# Mutating a nanobody against a Rap1a/Tai immunity protein

The target was a Rap1a/Tai family immunity protein from the Pseudomonas syringae group, possibly one domain of it: MKSVLLLGMLTFWWAGYAIADGNALLKQCQSAQQLIDGNQISSTYDAGECIGTLQATVDTLEIARHTFSNDKNKPLAPLICWPSNKVIPKTQGLRIVIKYLEQHPQELHLNGSTLAVLALAGAFPCK

The starting binder was a 123-residue nanobody: QVQLQESGGGLVQPGGSLRLSCAASGDFLDILFMGWYRQAPGHQRELVAVKFIGRPAKYTESVKGRFTISRDNARKMVYLQMNSLKPEDTAVYYCNALLVVARGGRSARGVYWGQGTQVTVSS

This is the structural model for those sequences.
């Protein structure tokens, strides 16, 4: 039936928009770690996706720090406290995210971007 | 296109309670931060409460013990429960959130504001 072929093509057209969960993010970041270690890389595309997610996560935390820490009115709480008040190196952030994902398998079905935020913010709490 | 919309404001007597709601319309994947601000006539907008995913909520001193910020992930809602209301709580209340949204098959993040809802506490 001609309808089966049309359904197949429509399914292909709509199937291209998968948002990475924690499982996908872990795989992506393991590829990024291979790149940094000088090892054989499982997927250059996956490594790039991880690095992009890490950069976006750091940018998000910096924007949120500014938005919710208005100094003019005494900020209620800083969201993250970087060591020596400096954003950490990407290689350190990568290791933190990988470790978090490995330690929280029960959360891996959740959105990868959310998990990256939880990983970095959780690693650098404020006292 | 994501928009935040507050509801639940109104006129209440001192000592009364209100629950403000902030509904996010549009496609988003998660709420990373949420906050409530208020602006009384003749005053600057002030931060009232903030909740970062994975951390305890924080409150400005004048509302501690009376107000509670919360979220319902299944309904994609943010709430501010306001108890023991006082005339000095009279203000326009705004919700604010940092959301994870979908953009071209990827996750993106953005800061969004509601339009405000009036709360009036009148003796």
């Amino acid at each position: 039936m001609k309808s089966v072929l049309l359904l197949g093509m429509l399914t292909f057209w709509w199937a291209g928009y998968a948002i990475a969960d924690g499982n996908a993010l872990l795989k992506q970041c393991q590829s990024a770690q291979q790149l940094i270690d000088g090892n054989q890389i499982s997927s250059t595309y996956d490594a790039g996706e991880c690095i992009g997610t890490l950069q976006a996560t750091v940018d998000t935390l910096e924007i949120a720090r500014h938005t919710f820490s208005n100094d003019k009115n005494k900020p209620l709480a800083p969201l993250i406290c970087w060591p020596s008040n400096k954003v950490i190196p990407k290689t350190q952030g990568l290791r933190i995210v990988i470790k978090y994902l490995e330690q929280h398998p029960q959360e891996l079905h959740l959105n990868g971007s959310t998990l990256a935020v939880l990983a970095l913010a959780g690693a650098f709490p404020c006292k | 296109q994501v928009q935040l919309q507050e509801s639940g404001g109104g006129l209440v007597q001192p000592g009364g309670s209100l629950r403000l709601s902030c509904a996010a319309s549009g496609d988003f994947l998660d709420i990373l931060f949420m906050g409530w601000y208020r602006q009384a006539p003749g005053h600057q907008r002030e931060l009232v409460a903030v909740k970062f995913i994975g951390r305890p909520a924080k409150y400005t001193e004048s509302v501690k013990g009376r107000f509670t910020i919360s979220r319902d992930n299944a309904r994609k809602m943010v709430y501010l429960q306001m108890n023991s209301l006082k005339p000095e709580d009279t203000a326009v209340y705004y919700c604010n959130a940092l959301l994870v949204v979908a953009r071209g098959g990827r996750s993106a993040r953005g800061v969004y504001w509601g339009q405000g809802t009036q709360v009036t506490v009148s003796s």

The site considered here spans helical target residues between E49 and T67 and between S113 and G122, plus loops including F68 to I80. Numbering is sequential along each chain, with no antibody scheme applied. All structures and binding outcomes are predictions, with no measurements behind them.

The starting nanobody, which could not be placed reliably on the target, was the current lead at the outset.

## G104F+V111A

These CDR3 mutations added a ring and trimmed a valine, at positions with no established contacts. The variant was predicted to bind worse and was dropped. Its placement was also uncertain, leaving no structural explanation.

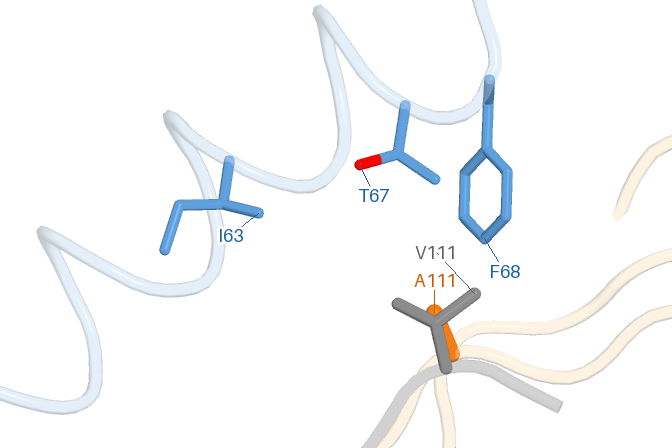
V111A near target I63, T67 and F68, with the old side chain gray, the new one orange and target residues blue. These views use one predicted model apiece and draw its polar contacts as dashes; the text follows the consensus of the predictions, so the two can differ.

## K58M+R109N

Positive charges were removed from CDR2 and CDR3, neither with a known partner. The predicted effect was negative, and no dependable pose emerged.

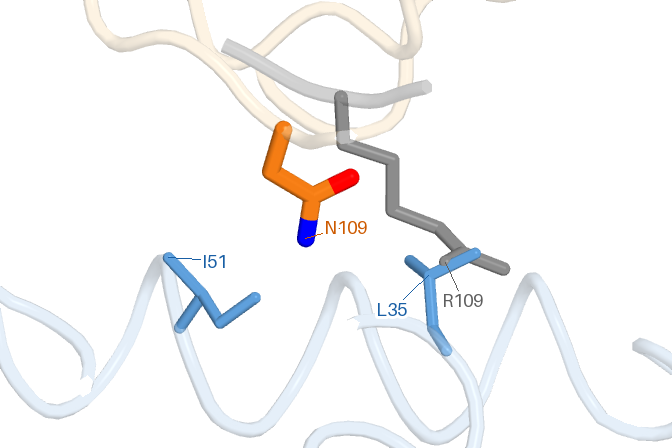
R109N with target L35 and I51, the old binder overlaid on the new pose.

## N96D+R109K

Within the still unplaced CDR3, an amide became an acid and arginine became lysine. The pair was predicted to impair binding, again without interpretable contacts.

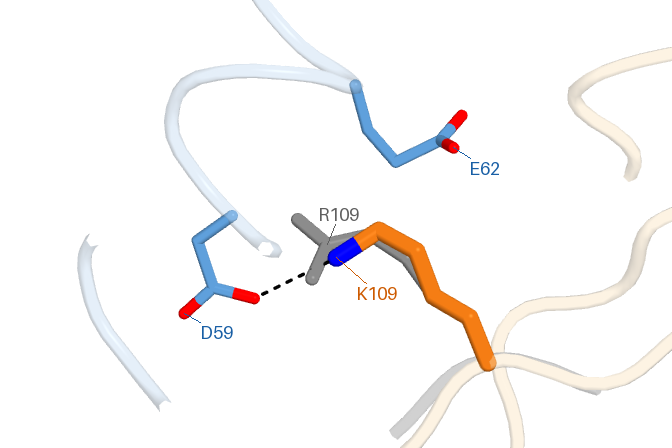
R109K with target D59 and E62, the old binder overlaid on the new pose.

## L29M+F52Y

These conservative mutations in CDR1 and CDR2 replaced residues whose contacts were unknown. Predicted binding hardly moved. The pose stayed unresolved, and neither mutation was kept.

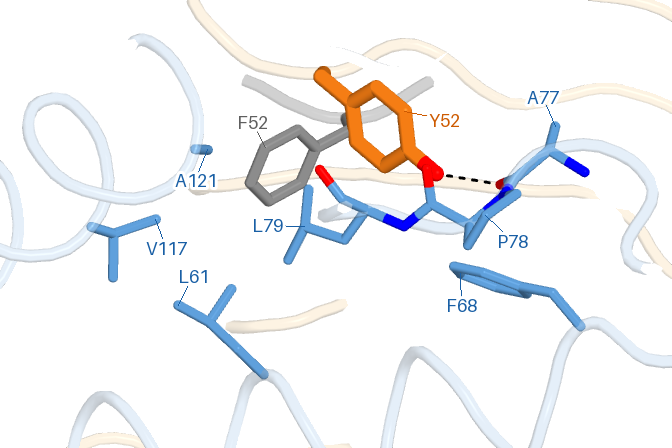
F52Y near target F68, L79, V117 and A121.

## L32F+R106D

CDR1 gained an aromatic ring and a CDR3 charge was reversed, with no reliable contacts for either original residue. This was expected to reduce affinity. Without a trustworthy pose, the cause remained open.

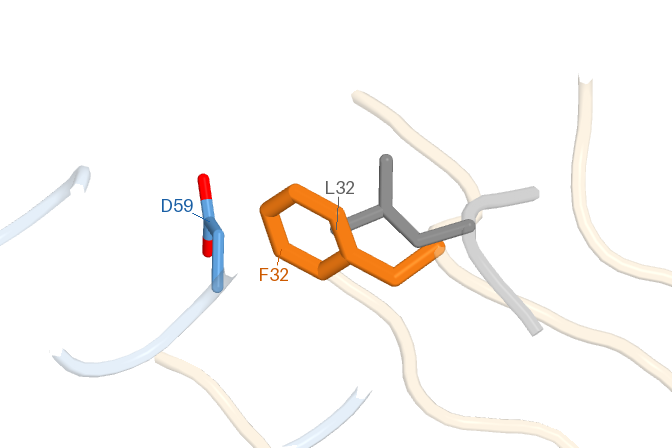
L32F with target D59, the old binder overlaid on the new pose.

## K58M+R106W

Two basic residues with no assigned partners, in CDR2 and CDR3, became hydrophobic. The variant was predicted to bind worse and could not be placed either, so the starting sequence remained the current lead.

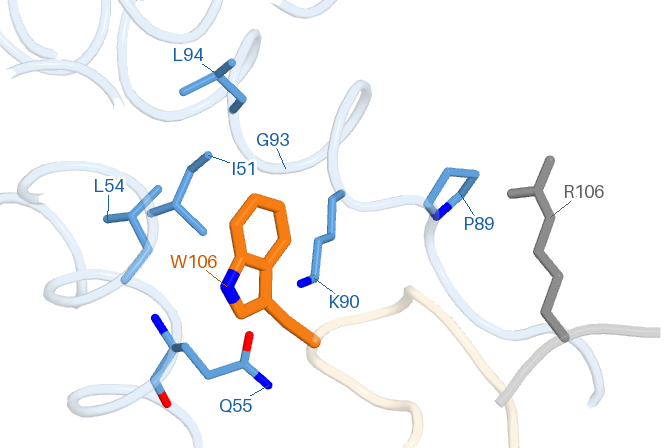
R106W with target I51, L54, Q55 and L94, the old binder overlaid on the new pose.

## F33V+S107Q

A CDR1 side chain shrank and a polar CDR3 side chain lengthened, neither having had defined contacts. The pair was predicted to improve binding and became the current lead.

A credible pose now appeared. Binder V33 rested against target F68. Binder Q107 lay against target I19 and S113, hydrogen bonding to N111 and S113 and to the backbones of A20 and S113. Valine may have left room for the target's ring while glutamine reached polar partners, but their contributions could not be separated.

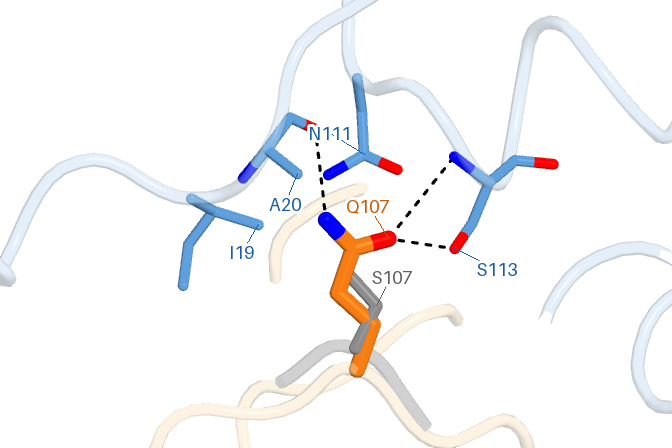
S107Q near target I19, A20, N111 and S113.

## K58V

K58 in CDR2 lay against target A77 before being shortened to valine. The predicted effect was strongly negative, and the mutation was discarded.

The pose became uncertain again. Lysine's reach or its charged tip may have mattered. Uncharged methionine had also appeared in two unfavorable variants, though never alone.

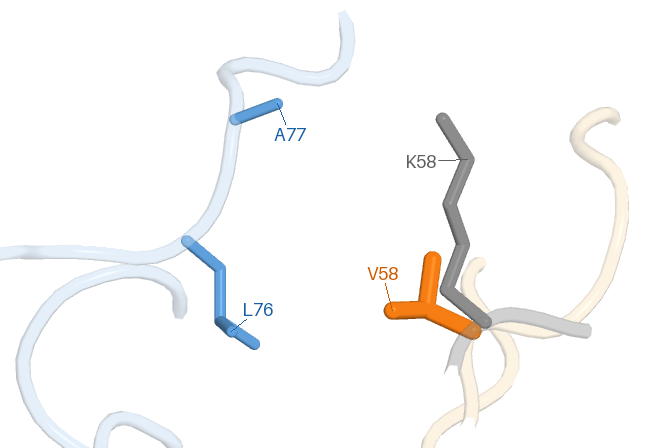
K58V near target L76 and A77.

## R109P

R109 in CDR3 touched target A56 and T60 and hydrogen bonded to T57, T60 and S113. Proline in its place was predicted to bind much better and was carried forward.

P109 nestled against target A56, T57, T60 and V117, with its backbone hydrogen bonded to T60. Binder L29, D30 and Q107 gained contacts with target N111, while binder I53 left target L118. The compact ring probably suited this helical surface and restrained CDR3, outweighing the loss of arginine's hydrogen bonds.

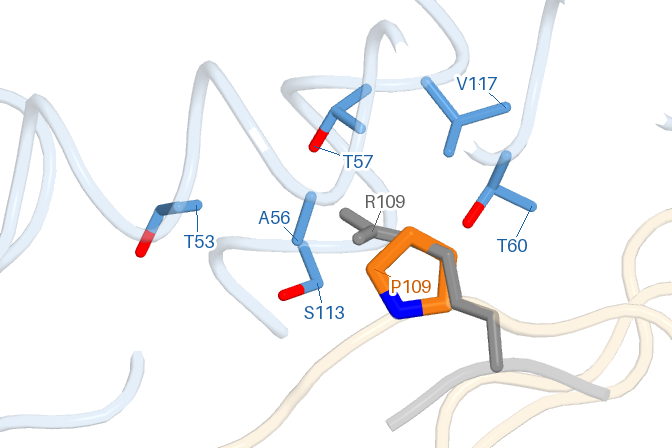
R109P near target A56, T57, T60, S113 and V117.

## L29F+M34A

In CDR1, L29 leaned on target N111, while M34 only grazed target F68. Enlarging the first and trimming the second was predicted to impair binding severely, so both were dropped.

F29 scarcely reached N111, and A34 stayed marginal. Binder D30 lost its hydrogen bond to N111, and binder V111 came away from target A64 and F68. Either mutation could have shifted the loops.

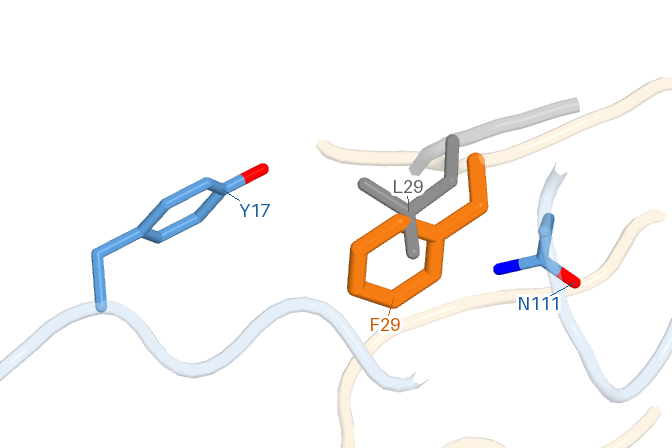
L29F near target Y17 and N111.

## L29F+I53Y

Aromatic rings replaced L29, which contacted target N111, and CDR2's I53, which just brushed target L118. This was expected to reduce affinity sharply, and the current lead stood.

Y53 engaged target L110 and L118, but F29 again made little contact. Binder L47 separated from target S69, and binder Q107 lost its contacts with target N111 and G112. Phenylalanine at 29 was a shared suspect in these two variants, although it was never tested alone.

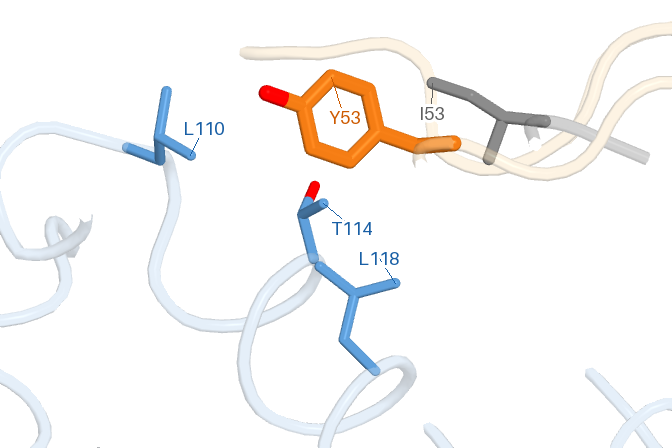
I53Y near target L110, T114 and L118.

## F52L+V100Y

F52 in CDR2 sat against target L79 and A121, and V100 in CDR3 against target S113 and T114. With the first made smaller and the second larger, the variant was predicted to bind better and became the current lead.

Both positions kept their partners, with L52 adding target I80 and Y100 adding T60 and V117. Binder V50 and I53 met target L79 and L118, respectively, and binder L29 moved to target I19. Binder D30 let go of target N111, and L32 of T114. Leucine may have fitted the hydrophobic patch more closely while tyrosine spanned two helices, but the gain belonged to the pair.

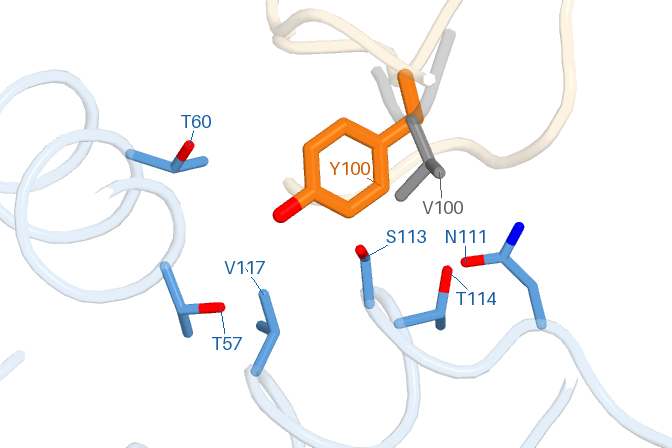
V100Y near target T60, S113, T114 and V117.

## G54F

G54 in CDR2 made only glancing contact with target L118. Installing phenylalanine was predicted to make binding far worse, and glycine stayed.

No reliable pose survived. The ring may have lacked room, or the loop may have needed backbone angles that glycine adopts most easily.

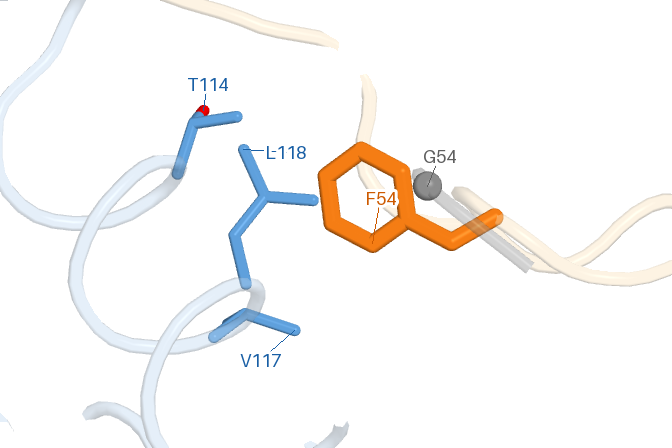
G54F near target T114, V117 and L118.

## P109F

In the current lead, binder P109 rested on target T60. Changing it to phenylalanine had a large negative predicted effect and was not retained.

F109 still touched T60, but binder D30, K58 and L98 lost contacts with target T114, P78 and A64, respectively. Such scattered losses suggested that added bulk, or the release of proline's backbone constraint, disturbed the overall fit.

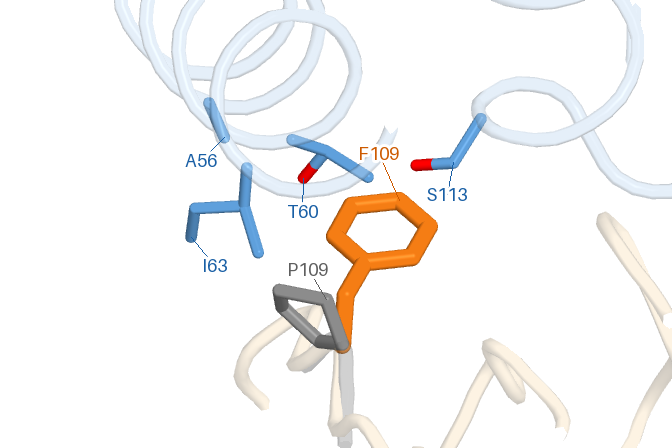
P109F near target A56, T60, I63 and S113.

## R55H+Y59I

In CDR2, R55 lay along target A121 and P125, while Y59 skimmed target L76. Their replacement was expected to reduce affinity, leaving the current lead unchanged.

H55 kept both partners and added a hydrogen bond to the A121 backbone, and I59 stayed peripheral. Binder K58 lost its hydrogen bond to the target P78 backbone. This exchange did not clearly explain the decline.

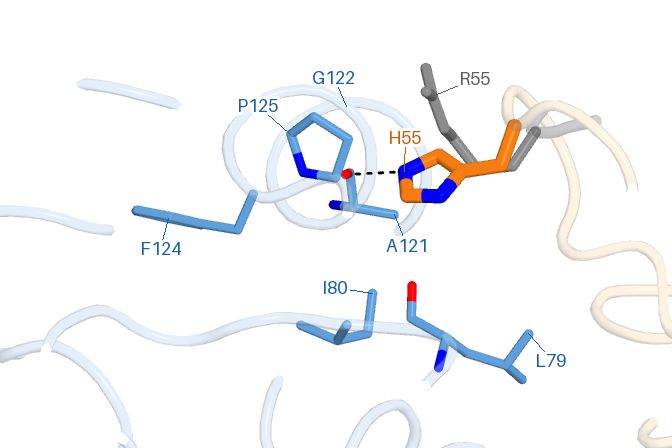
R55H near target L79, A121 and P125.

## V33F+P109R

These mutations restored two starting residues, replacing V33, which touched target F68 and L79, and P109, which touched target T60. The variant was predicted to bind much worse and was set aside.

F33 contacted target A64, T67 and L79 but not F68, and R109 touched and hydrogen bonded to T60. Binder I53 and R55 gained contacts, but binder Y37 and K58 lost hydrogen bonds to the target backbone, and L52 left target A121. The result agreed with the earlier preference for proline, without isolating the role of position 33.

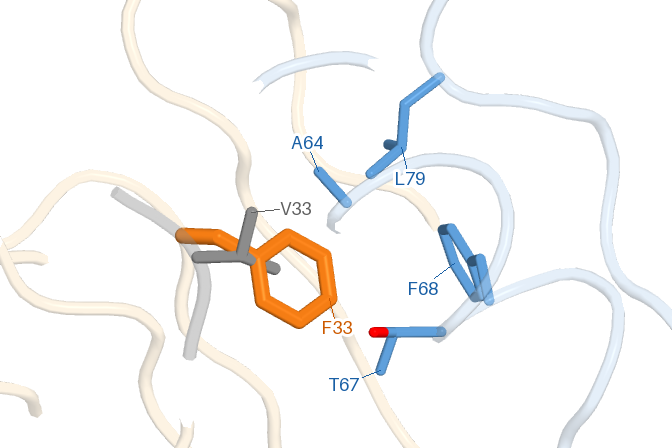
V33F near target A64, T67, F68 and L79.

## V50Y

V50 in CDR2 sat against target F68 and L79. Tyrosine there left predicted binding essentially unchanged and was not adopted.

Y50 kept those partners, reached target L76 and hydrogen bonded to the backbone of A77, P78 and L79. Meanwhile, binder K58 lost its bond to P78, and binder L52 and Q107 lost packing against target A121 and S113. Gains and losses may have cancelled.

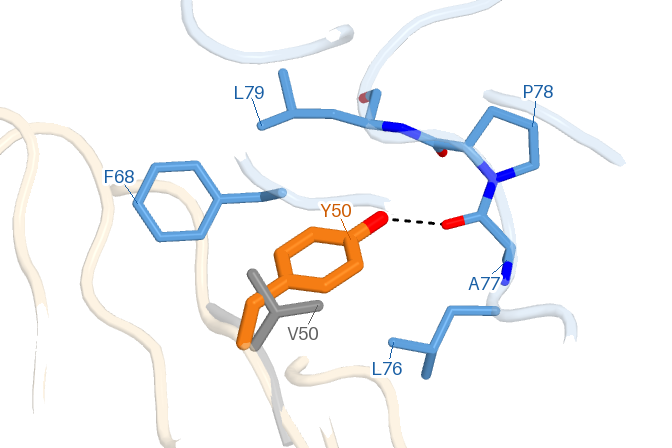
V50Y near target F68, L76, A77, P78 and L79.

## The resulting design

The best design carried F33V+F52L+V100Y+S107Q+R109P. It had a confidently modelled interface and was predicted to bind far better than the start.

Its sequence was: QVQLQESGGGLVQPGGSLRLSCAASGDFLDILVMGWYRQAPGHQRELVAVKLIGRPAKYTESVKGRFTISRDNARKMVYLQMNSLKPEDTAVYYCNALLYVARGGRQAPGVYWGQGTQVTVSS

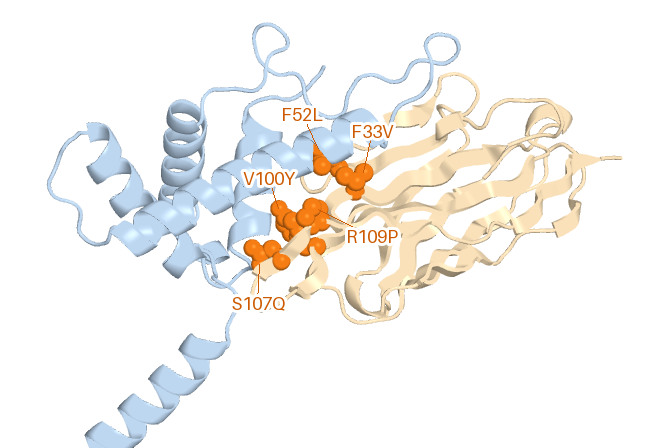
The whole complex, with the target pale blue, the binder pale orange and side chains differing from the start as orange spheres.

## What this target wants

The predictions favored nonpolar cover for the target's hydrophobic surface. Binder V33, L47, V50 and L98 gathered around target F68, while L52 covered L79, I80 and A121. Against the helices, the favored design placed tyrosine at binder position 100 and a polar glutamine at 107, both meeting target S113. Single mutations gave the clearest support for proline at 109, lysine at 58 and glycine at 54.

Polar contacts completed the modelled interface. Binder E46 and R106 formed salt bridges with target K74 and E49, and binder D30, Y37 and K58 hydrogen bonded to target T114, T67 and P78, respectively. Of these residues, only K58 was tested alone.

The predictions argued against phenylalanine at 54, phenylalanine or arginine at 109, valine at 58 and, less certainly, phenylalanine at 29. Extra local contacts, as at position 50, brought no predicted benefit when others were lost.